# Side-chain swaps in a minibinder against a ChlI/MoxR AAA lid domain-containing protein

The target was a bacterial ChlI/MoxR AAA lid domain-containing protein.

Target sequence: MVLRYALSLVRTSRLKGSDAPEFVSKWVQYGASVRAAQYLILGGKARALTQGRYHVSFDDIRALARPVLRHRVLLNFHAESEGITSDQVVDQLVEAVPVPASQM

Starting minibinder: MKKRVEELAKLFKKLAEDPDEAYAKAAAALDDKGDALASISVESMLEHIENMSDDDYNKIKKKLKNAITSPNKNEQLLAIVGEIIIKAAA

Co-folded model of the target and the binder:
């Protein structure tokens, strides 16, 4: 479940054309590689461990989305001319990709 | 009882202002060693902490307490988490 959610964030950032959310088509030149999903999970394990929790949650993945994806989602010049940051695009990815029913 | 886990969590909370940046950088750096991280659950890591010797546990606590006053808190966080994972996987 959590791995599938992490993969969905990464894959959504890579979508092109009519399959892509409008903000991705508009502002993203290169989406994150699939390896970024591994980084979300690994960071999530570290986050859960240091917080004393037994399992990685969807909240862990969402908390790590910005720092993990910030440098792996590359924006086009249109985004730059409008003052759009990578963090804003990552926030919209998090909003666009639904989580399964949360156990948090 | 999760007494050790709760105690470490309080110490980790003191360690970094924004630990999520450290976790993101650590994940990329640990990718070369990721087999150990990929093979072990967080649950197993926490069980190991509760079951390790008092000597091993006190060494981890000492490293955390020293790290809280260190100028390189994020690197110390990574090192301590890595040590816990390696010991739990052994």
């Amino acid at each position: 479940m959590v791995l599938r959610y992490a993969l969905s964030l990464v894959r959504t950032s890579r979508l092109k054309g009519s399959d892509a959310p409008e903000f991705v088509s508009k502002w993203v030149q290169y989406g994150a590689s699939v390896r970024a999903a591994q980084y979300l999970i690994l960071g999530g394990k570290a986050r859960a461990l240091t917080q004393g929790r037994y399992h990685v949650s969807f909240d862990d993945i969402r908390a790590l989305a910005r720092p993990v994806l910030r440098h792996r989602v590359l924006l086009n010049f249109h985004a730059e001319s409008e003052g759009i940051t990578s963090d804003q695009v990552v926030d919209q990815l998090v909003e666009a990709v639904p989580v399964p029913a949360s156990q948090m | 009882m999760k007494k050790r886990v709760e105690e470490l969590a309080k110490l980790f909370k003191k360690l970094a202002e924004d630990p999520d940046e450290a976790y993101a950088k650590a994940a990329a750096a640990l990718d070369d060693k990721g087999d150990a991280l990929a093979s072990i659950s967080v649950e197993s890591m926490l069980e190991h902490i509760e079951n390790m010797s008092d000597d091993d546990y006190n060494k981890i606590k000492k490293k955390l307490k020293n790290a809280i006053t260190s100028p390189n808190k994020n690197e110390q966080l990574l090192a301590i988490v890595g040590e816990i994972i390696i010991k739990a996987a052994a």

All structures and effects on binding described here were predicted computationally, and none was measured.

## 1. I84V

With I84V, in binder helix 6, computed binding went up. Valine lay against target L49 just as the larger isoleucine had. The new contacts were elsewhere: binder D31 packed against target R35 and hydrogen-bonded to target Y39, while binder D35 hydrogen-bonded to target Q38. The smaller side chain may have let the binder settle differently. This candidate became the incumbent.

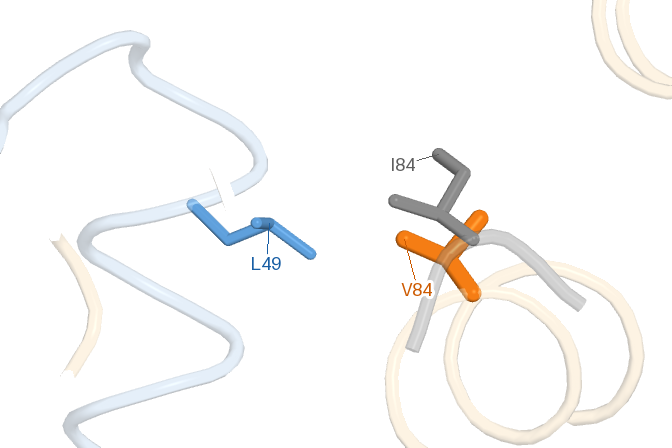
I84V beside target L49, with the old side chain in gray, the new one in orange and target residues in blue. In every panel, a dashed line is a polar contact in that particular model; the text counts only contacts that most of the models share.

## 2. Y23P+A24F

Computed binding fell sharply with Y23P+A24F, both in helix 2. Binder Y23 had contacted target A46, R47, T50 and L64, and binder A24 had rested against target P67 and V68. The candidate could not be reliably placed on the target. Proline may have distorted the helix, or phenylalanine crowded the interface, but their effects could not be separated.

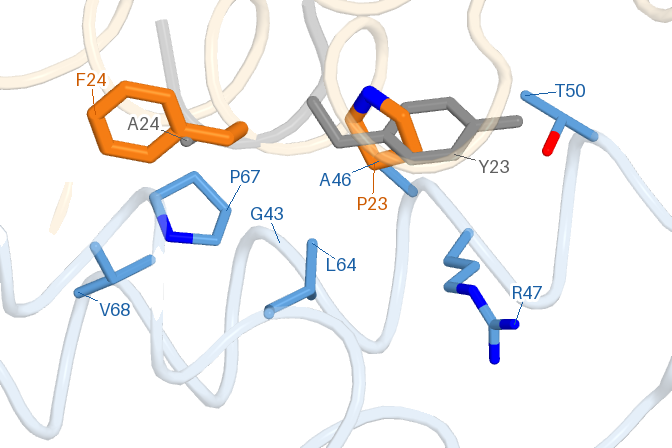
Y23P+A24F with target residues including R47, T50, L64, P67 and V68.

## 3. Y23I

Y23I raised computed binding by a large margin. Isoleucine gave up tyrosine's hydrogen bond to target T50 and its packing against A46 and T50, but kept target R47 and L64 and reached G43. Glycine leaves room on a helix surface, and a compact, branched hydrocarbon probably fitted there better than an aromatic ring. The swap was carried forward.

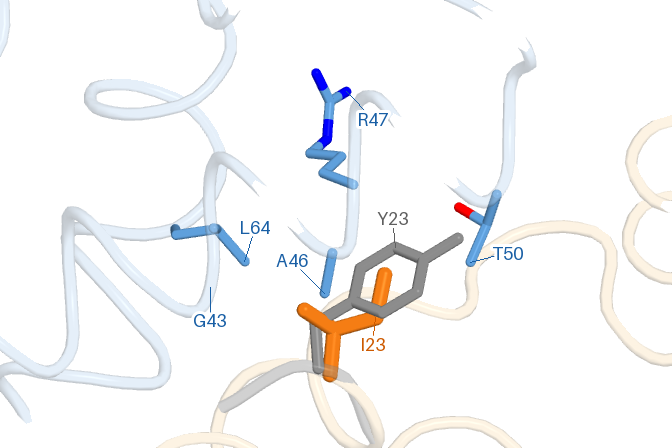
Y23I among target G43, A46, R47, T50 and L64.

## 4. L46M

L46M, in helix 4, left computed binding about level. Methionine kept target Y54 and exchanged target L49 for the loop residues G52 and R53. Meanwhile, binder V5, E43 and V84 lost their respective contacts with target G52, Y54 and L49. Gains and losses apparently cancelled, and the incumbent stood.

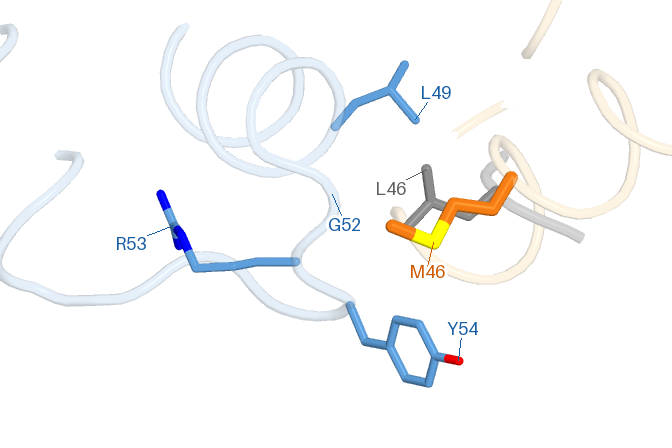
L46M beside target L49, G52, R53 and Y54.

## 5. D35E

Computed binding hardly moved with D35E, in helix 3. Aspartate had hydrogen-bonded to target Q38, whereas the longer glutamate only grazed it, suggesting that this bond contributed little. Aspartate was retained.

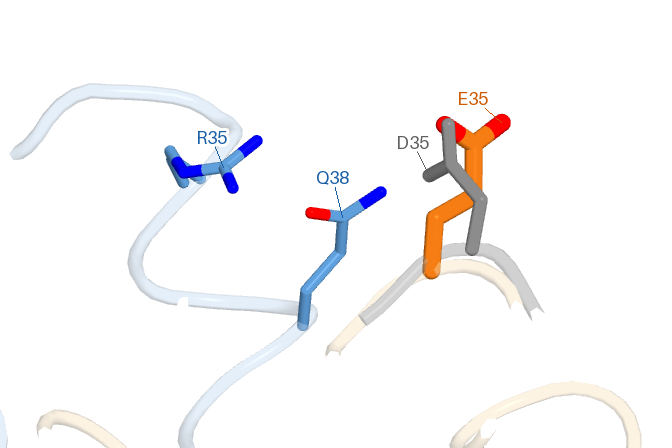
D35E near target R35 and Q38.

## 6. A28E

A28E, in helix 2, sent computed binding up. Alanine had scarcely reached target Y39 and R72; glutamate packed against the tyrosine and formed a salt bridge with the arginine. Its reach and complementary charge seemingly outweighed the loss of contact between binder A24 and target V68. The candidate replaced the incumbent.

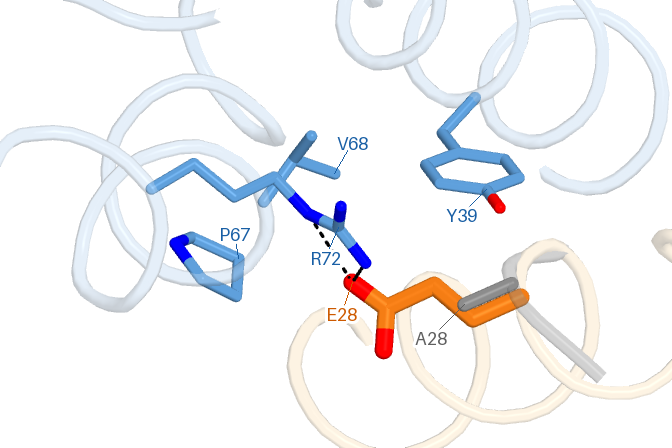
A28E with target Y39, P67, V68 and R72.

## 7. D35E

Repeated on the new incumbent, D35E made no appreciable difference to computed binding. Here aspartate had no stable partner, and glutamate merely brushed target Q38, while binder V42 lost contact with target H55. The swap was not kept.

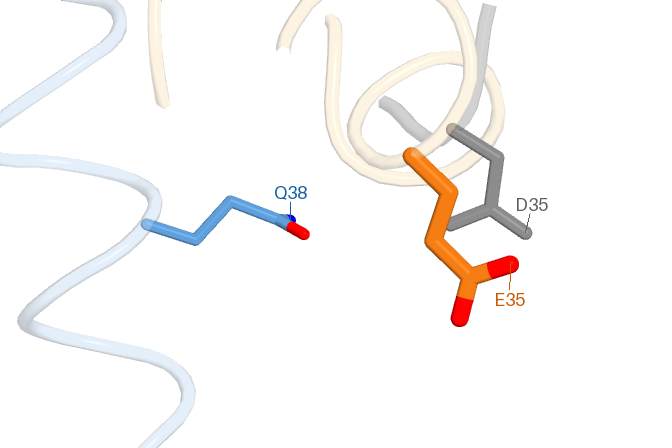
D35E near target Q38.

## 8. A9V

Computed binding went down with A9V, in helix 1. Either residue packed against target Q51, but binder V5 lost target G52 and binder V42 lost target H55. The bulkier valine, which also favors helices less than alanine does, may have nudged the binder away from this target loop.

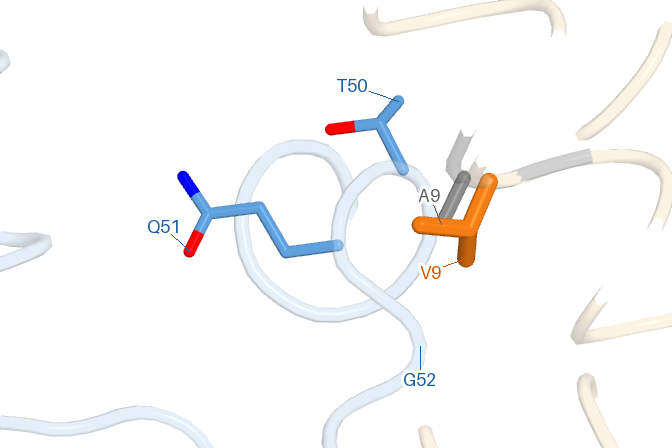
A9V beside target T50, Q51 and G52.

## 9. K2Y

K2Y, in the binder's N-terminal loop, lowered computed binding. Tyrosine met target Y54 as lysine had, yet binder E43 lost its own contact with that residue, and binder V42 lost target L49 and H55. The ring thus found no new partner and appeared to disturb the packing of helix 4.

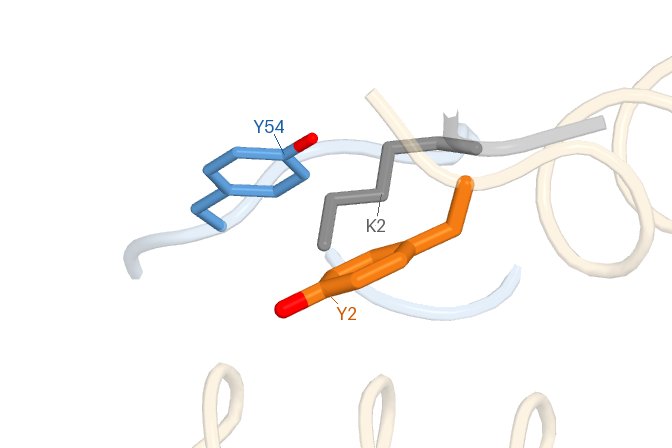
K2Y beside target Y54.

## 10. A24P

A steep drop in computed binding followed A24P. Alanine had sat against target P67, while the proline candidate had no dependable predicted placement. Proline lacks the amide hydrogen used in helical hydrogen bonding, so it plausibly disrupted helix 2, which carried much of the interface.

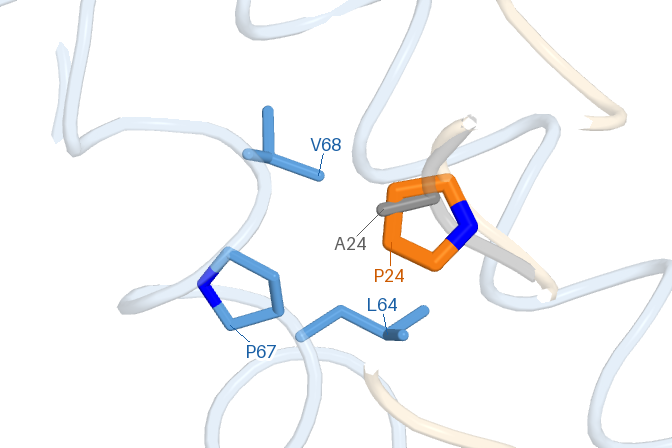
A24P with target L64, P67 and V68.

## 11. I23Y+E43K

With I23Y+E43K, computed binding declined. The restored tyrosine regained its former contacts, including the hydrogen bond to target T50, and lost target G43. In helix 4, lysine kept glutamate's packing against target Y54 and added a backbone-to-backbone hydrogen bond with it. Elsewhere, binder A27 gained target Y39 and binder V42 lost target H55. Candidate 3 made the tyrosine the likelier cause, although E43K was never tested alone.

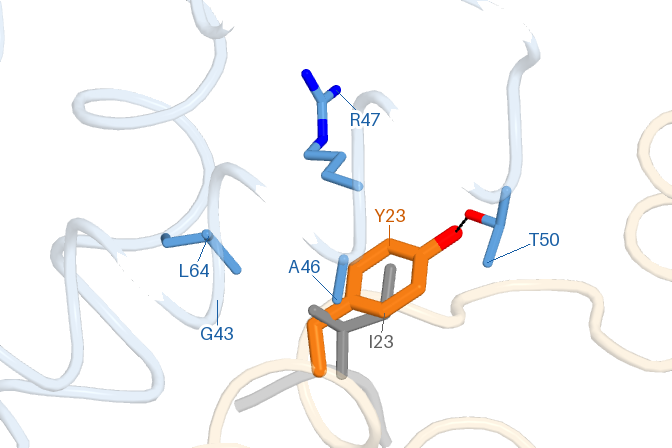
I23Y among target G43, A46, R47, T50 and L64.

## 12. I85L

Computed binding was essentially unchanged by I85L, in helix 6. Leucine preserved the contact with target A46 and added target L42. The extra neighbor brought no evident advantage to an equally sized hydrophobic side chain, and isoleucine stayed.

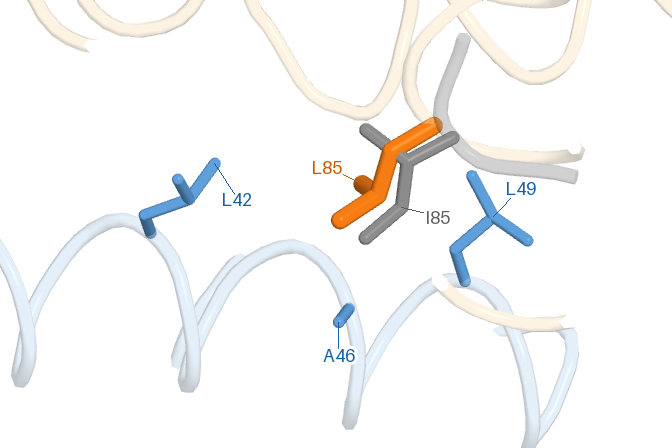
I85L near target L42, A46 and L49.

## 13. G34M+L46M

G34M+L46M increased computed binding. In helix 3, glycine had made no persistent contact, whereas binder M34 lay across target R35, Q38, Y39 and L42. Binder M46 traded target L49 for G52 while keeping R53 and Y54. Binder D31 gained a backbone hydrogen bond to target R35, although binder V5 and V42 lost target G52 and H55, respectively.

Because L46M alone had been neutral on an earlier incumbent, the new packing by the long, flexible M34 was the more probable source of the gain, but a joint effect remained possible. Both swaps were carried forward.

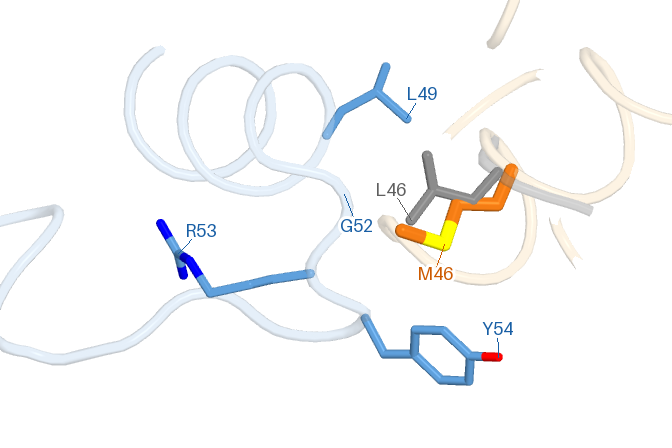
L46M with target L49, G52, R53 and Y54.

## 14. A9V+M45I

Computed binding dropped with A9V+M45I. Binder position 9 still touched target Q51, and position 45, in helix 4, still touched target L49, which binder M46 now reached too. These contacts did not explain the decline. A9V had already been unfavorable alone, and the role of M45I remained unresolved.

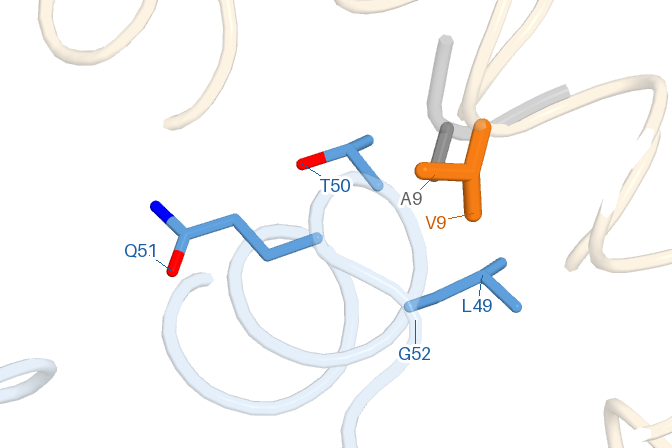
A9V with target L49, T50, Q51 and G52.

## 15. I23E

I23E drove computed binding far down. Glutamate packed against target A46 and R47 and hydrogen-bonded to T50, but lost isoleucine's contacts with target G43 and L64. It formed no salt bridge with the nearby arginine, so the likely cost was a poorly compensated charge in a largely nonpolar site.

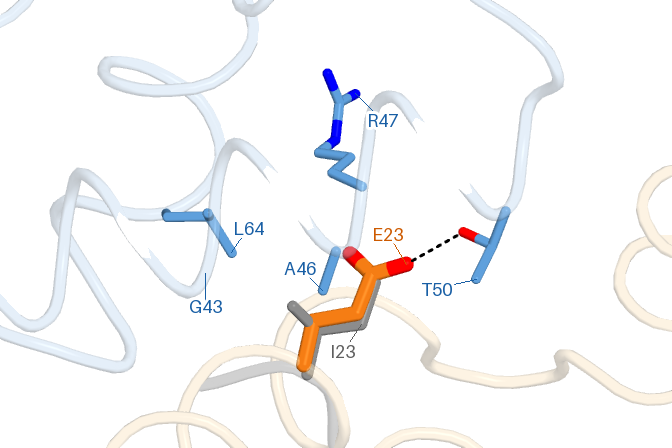
I23E among target G43, A46, R47, T50 and L64.

## 16. D18V

Computed binding plunged with D18V, in the loop before helix 2. Neither residue had a lasting contact with the target, so the interface offered no direct explanation. Aspartate often stabilizes the start of a helix, and it may have done so here.

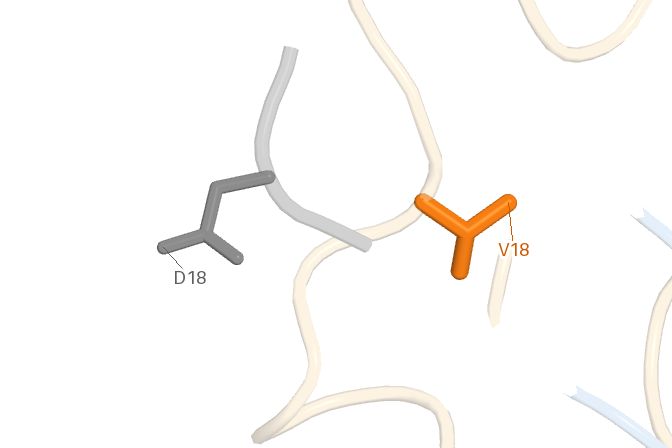
D18V, with the old binder overlaid on the new pose and no target residue close enough to draw.

## 17. D35E

On the incumbent now carrying M34, D35E again left computed binding about where it was. Aspartate had only skimmed target R35 and Q38, while glutamate formed a salt bridge with that arginine. The bridge may have added little because binder D31 already paired with the same residue. The swap was set aside.

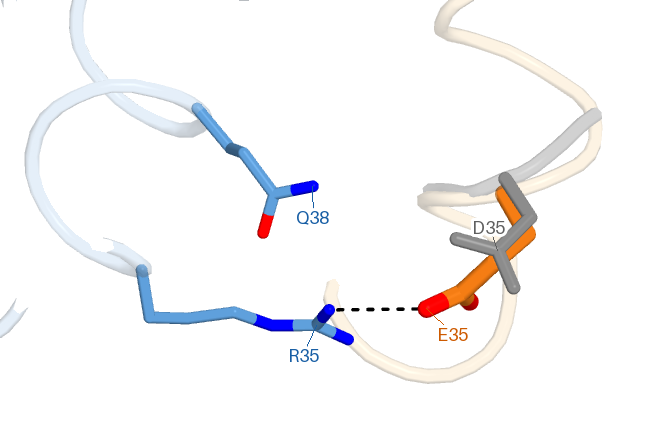
D35E beside target R35 and Q38.

## 18. E28R+D31A

E28R+D31A brought computed binding down steeply. Binder positions 28 and 31 still packed against target Y39 but lost their respective salt bridges to target R72 and R35. The new arginine hydrogen-bonded to the backbone of target P67, yet placed a positive charge near target R72.

Binder D32 stepped in with a salt bridge to target R35 and contacts with Y39, but binder L30 lost target L42, and binder M34 lost target R35 and Q38. Removing two acids from a basic patch probably contributed, although neither swap was isolated.

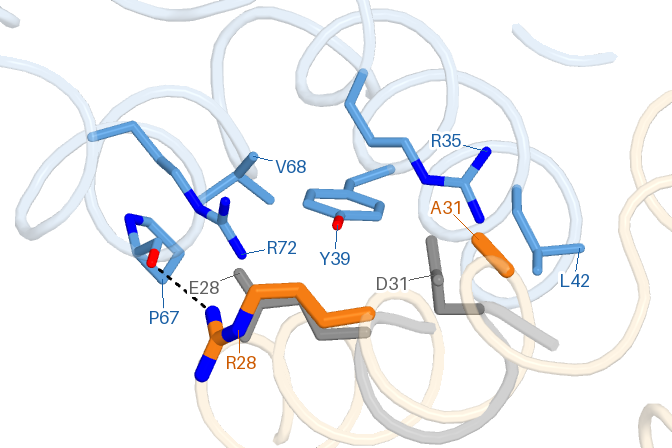
E28R+D31A with target residues including R35, Y39, L42, P67 and R72.

## 19. I40V

Computed binding held steady with I40V, in the loop before helix 4. Both residues hydrogen-bonded to target K45 through their backbone, an interaction unlikely to depend on one methyl group. The incumbent remained.

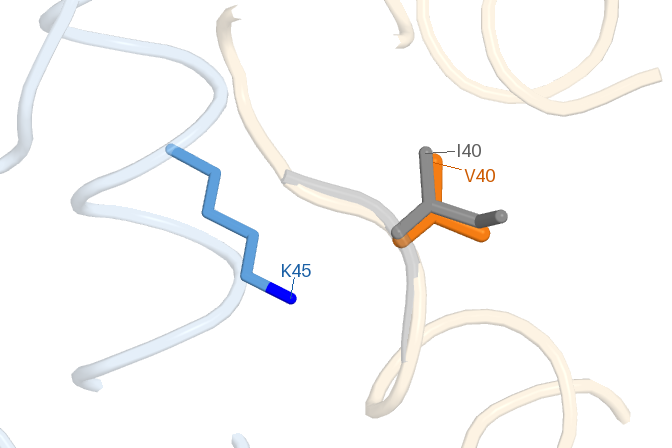
I40V beside target K45.

## The final design and what the target favored

The best design overall was candidate 13, which carried Y23I+A28E+G34M+L46M+I84V. Its computed binding was far above that of the starting design, and its interface was predicted with confidence.

Final sequence: MKKRVEELAKLFKKLAEDPDEAIAKAAEALDDKMDALASISVESMMEHIENMSDDDYNKIKKKLKNAITSPNKNEQLLAIVGEVIIKAAA

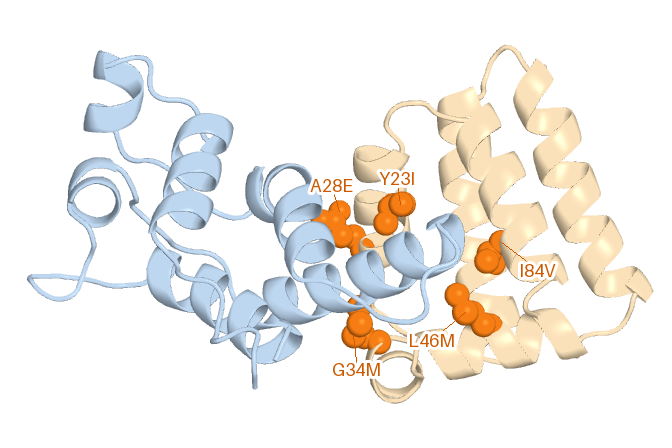
The final complex, with the target in pale blue, the binder in pale orange and side chains that differ from the start as orange spheres.

The predictions favored a nonpolar interface flanked by acidic residues. At binder position 23, facing target G43, R47 and L64, isoleucine outperformed tyrosine and glutamate despite their hydrogen bonds. Methionine at 34 appeared useful for covering target R35, Q38, Y39 and L42, and valine was preferred to isoleucine at 84. Hydrophobic binder residues V42, M45, M46 and I49 covered the region around target L49 and Y54. Binder D20, E21, E28 and D31 paired with target R47, R70, R72 and R35, respectively, although only E28's benefit was shown in isolation.

Conservative swaps at binder positions 35, 40, 46 and 85 made little difference. The predictions argued against proline in helix 2, an acid at 23, valine at 9 or 18, tyrosine at 2, and removing the acids at 28 and 31 together.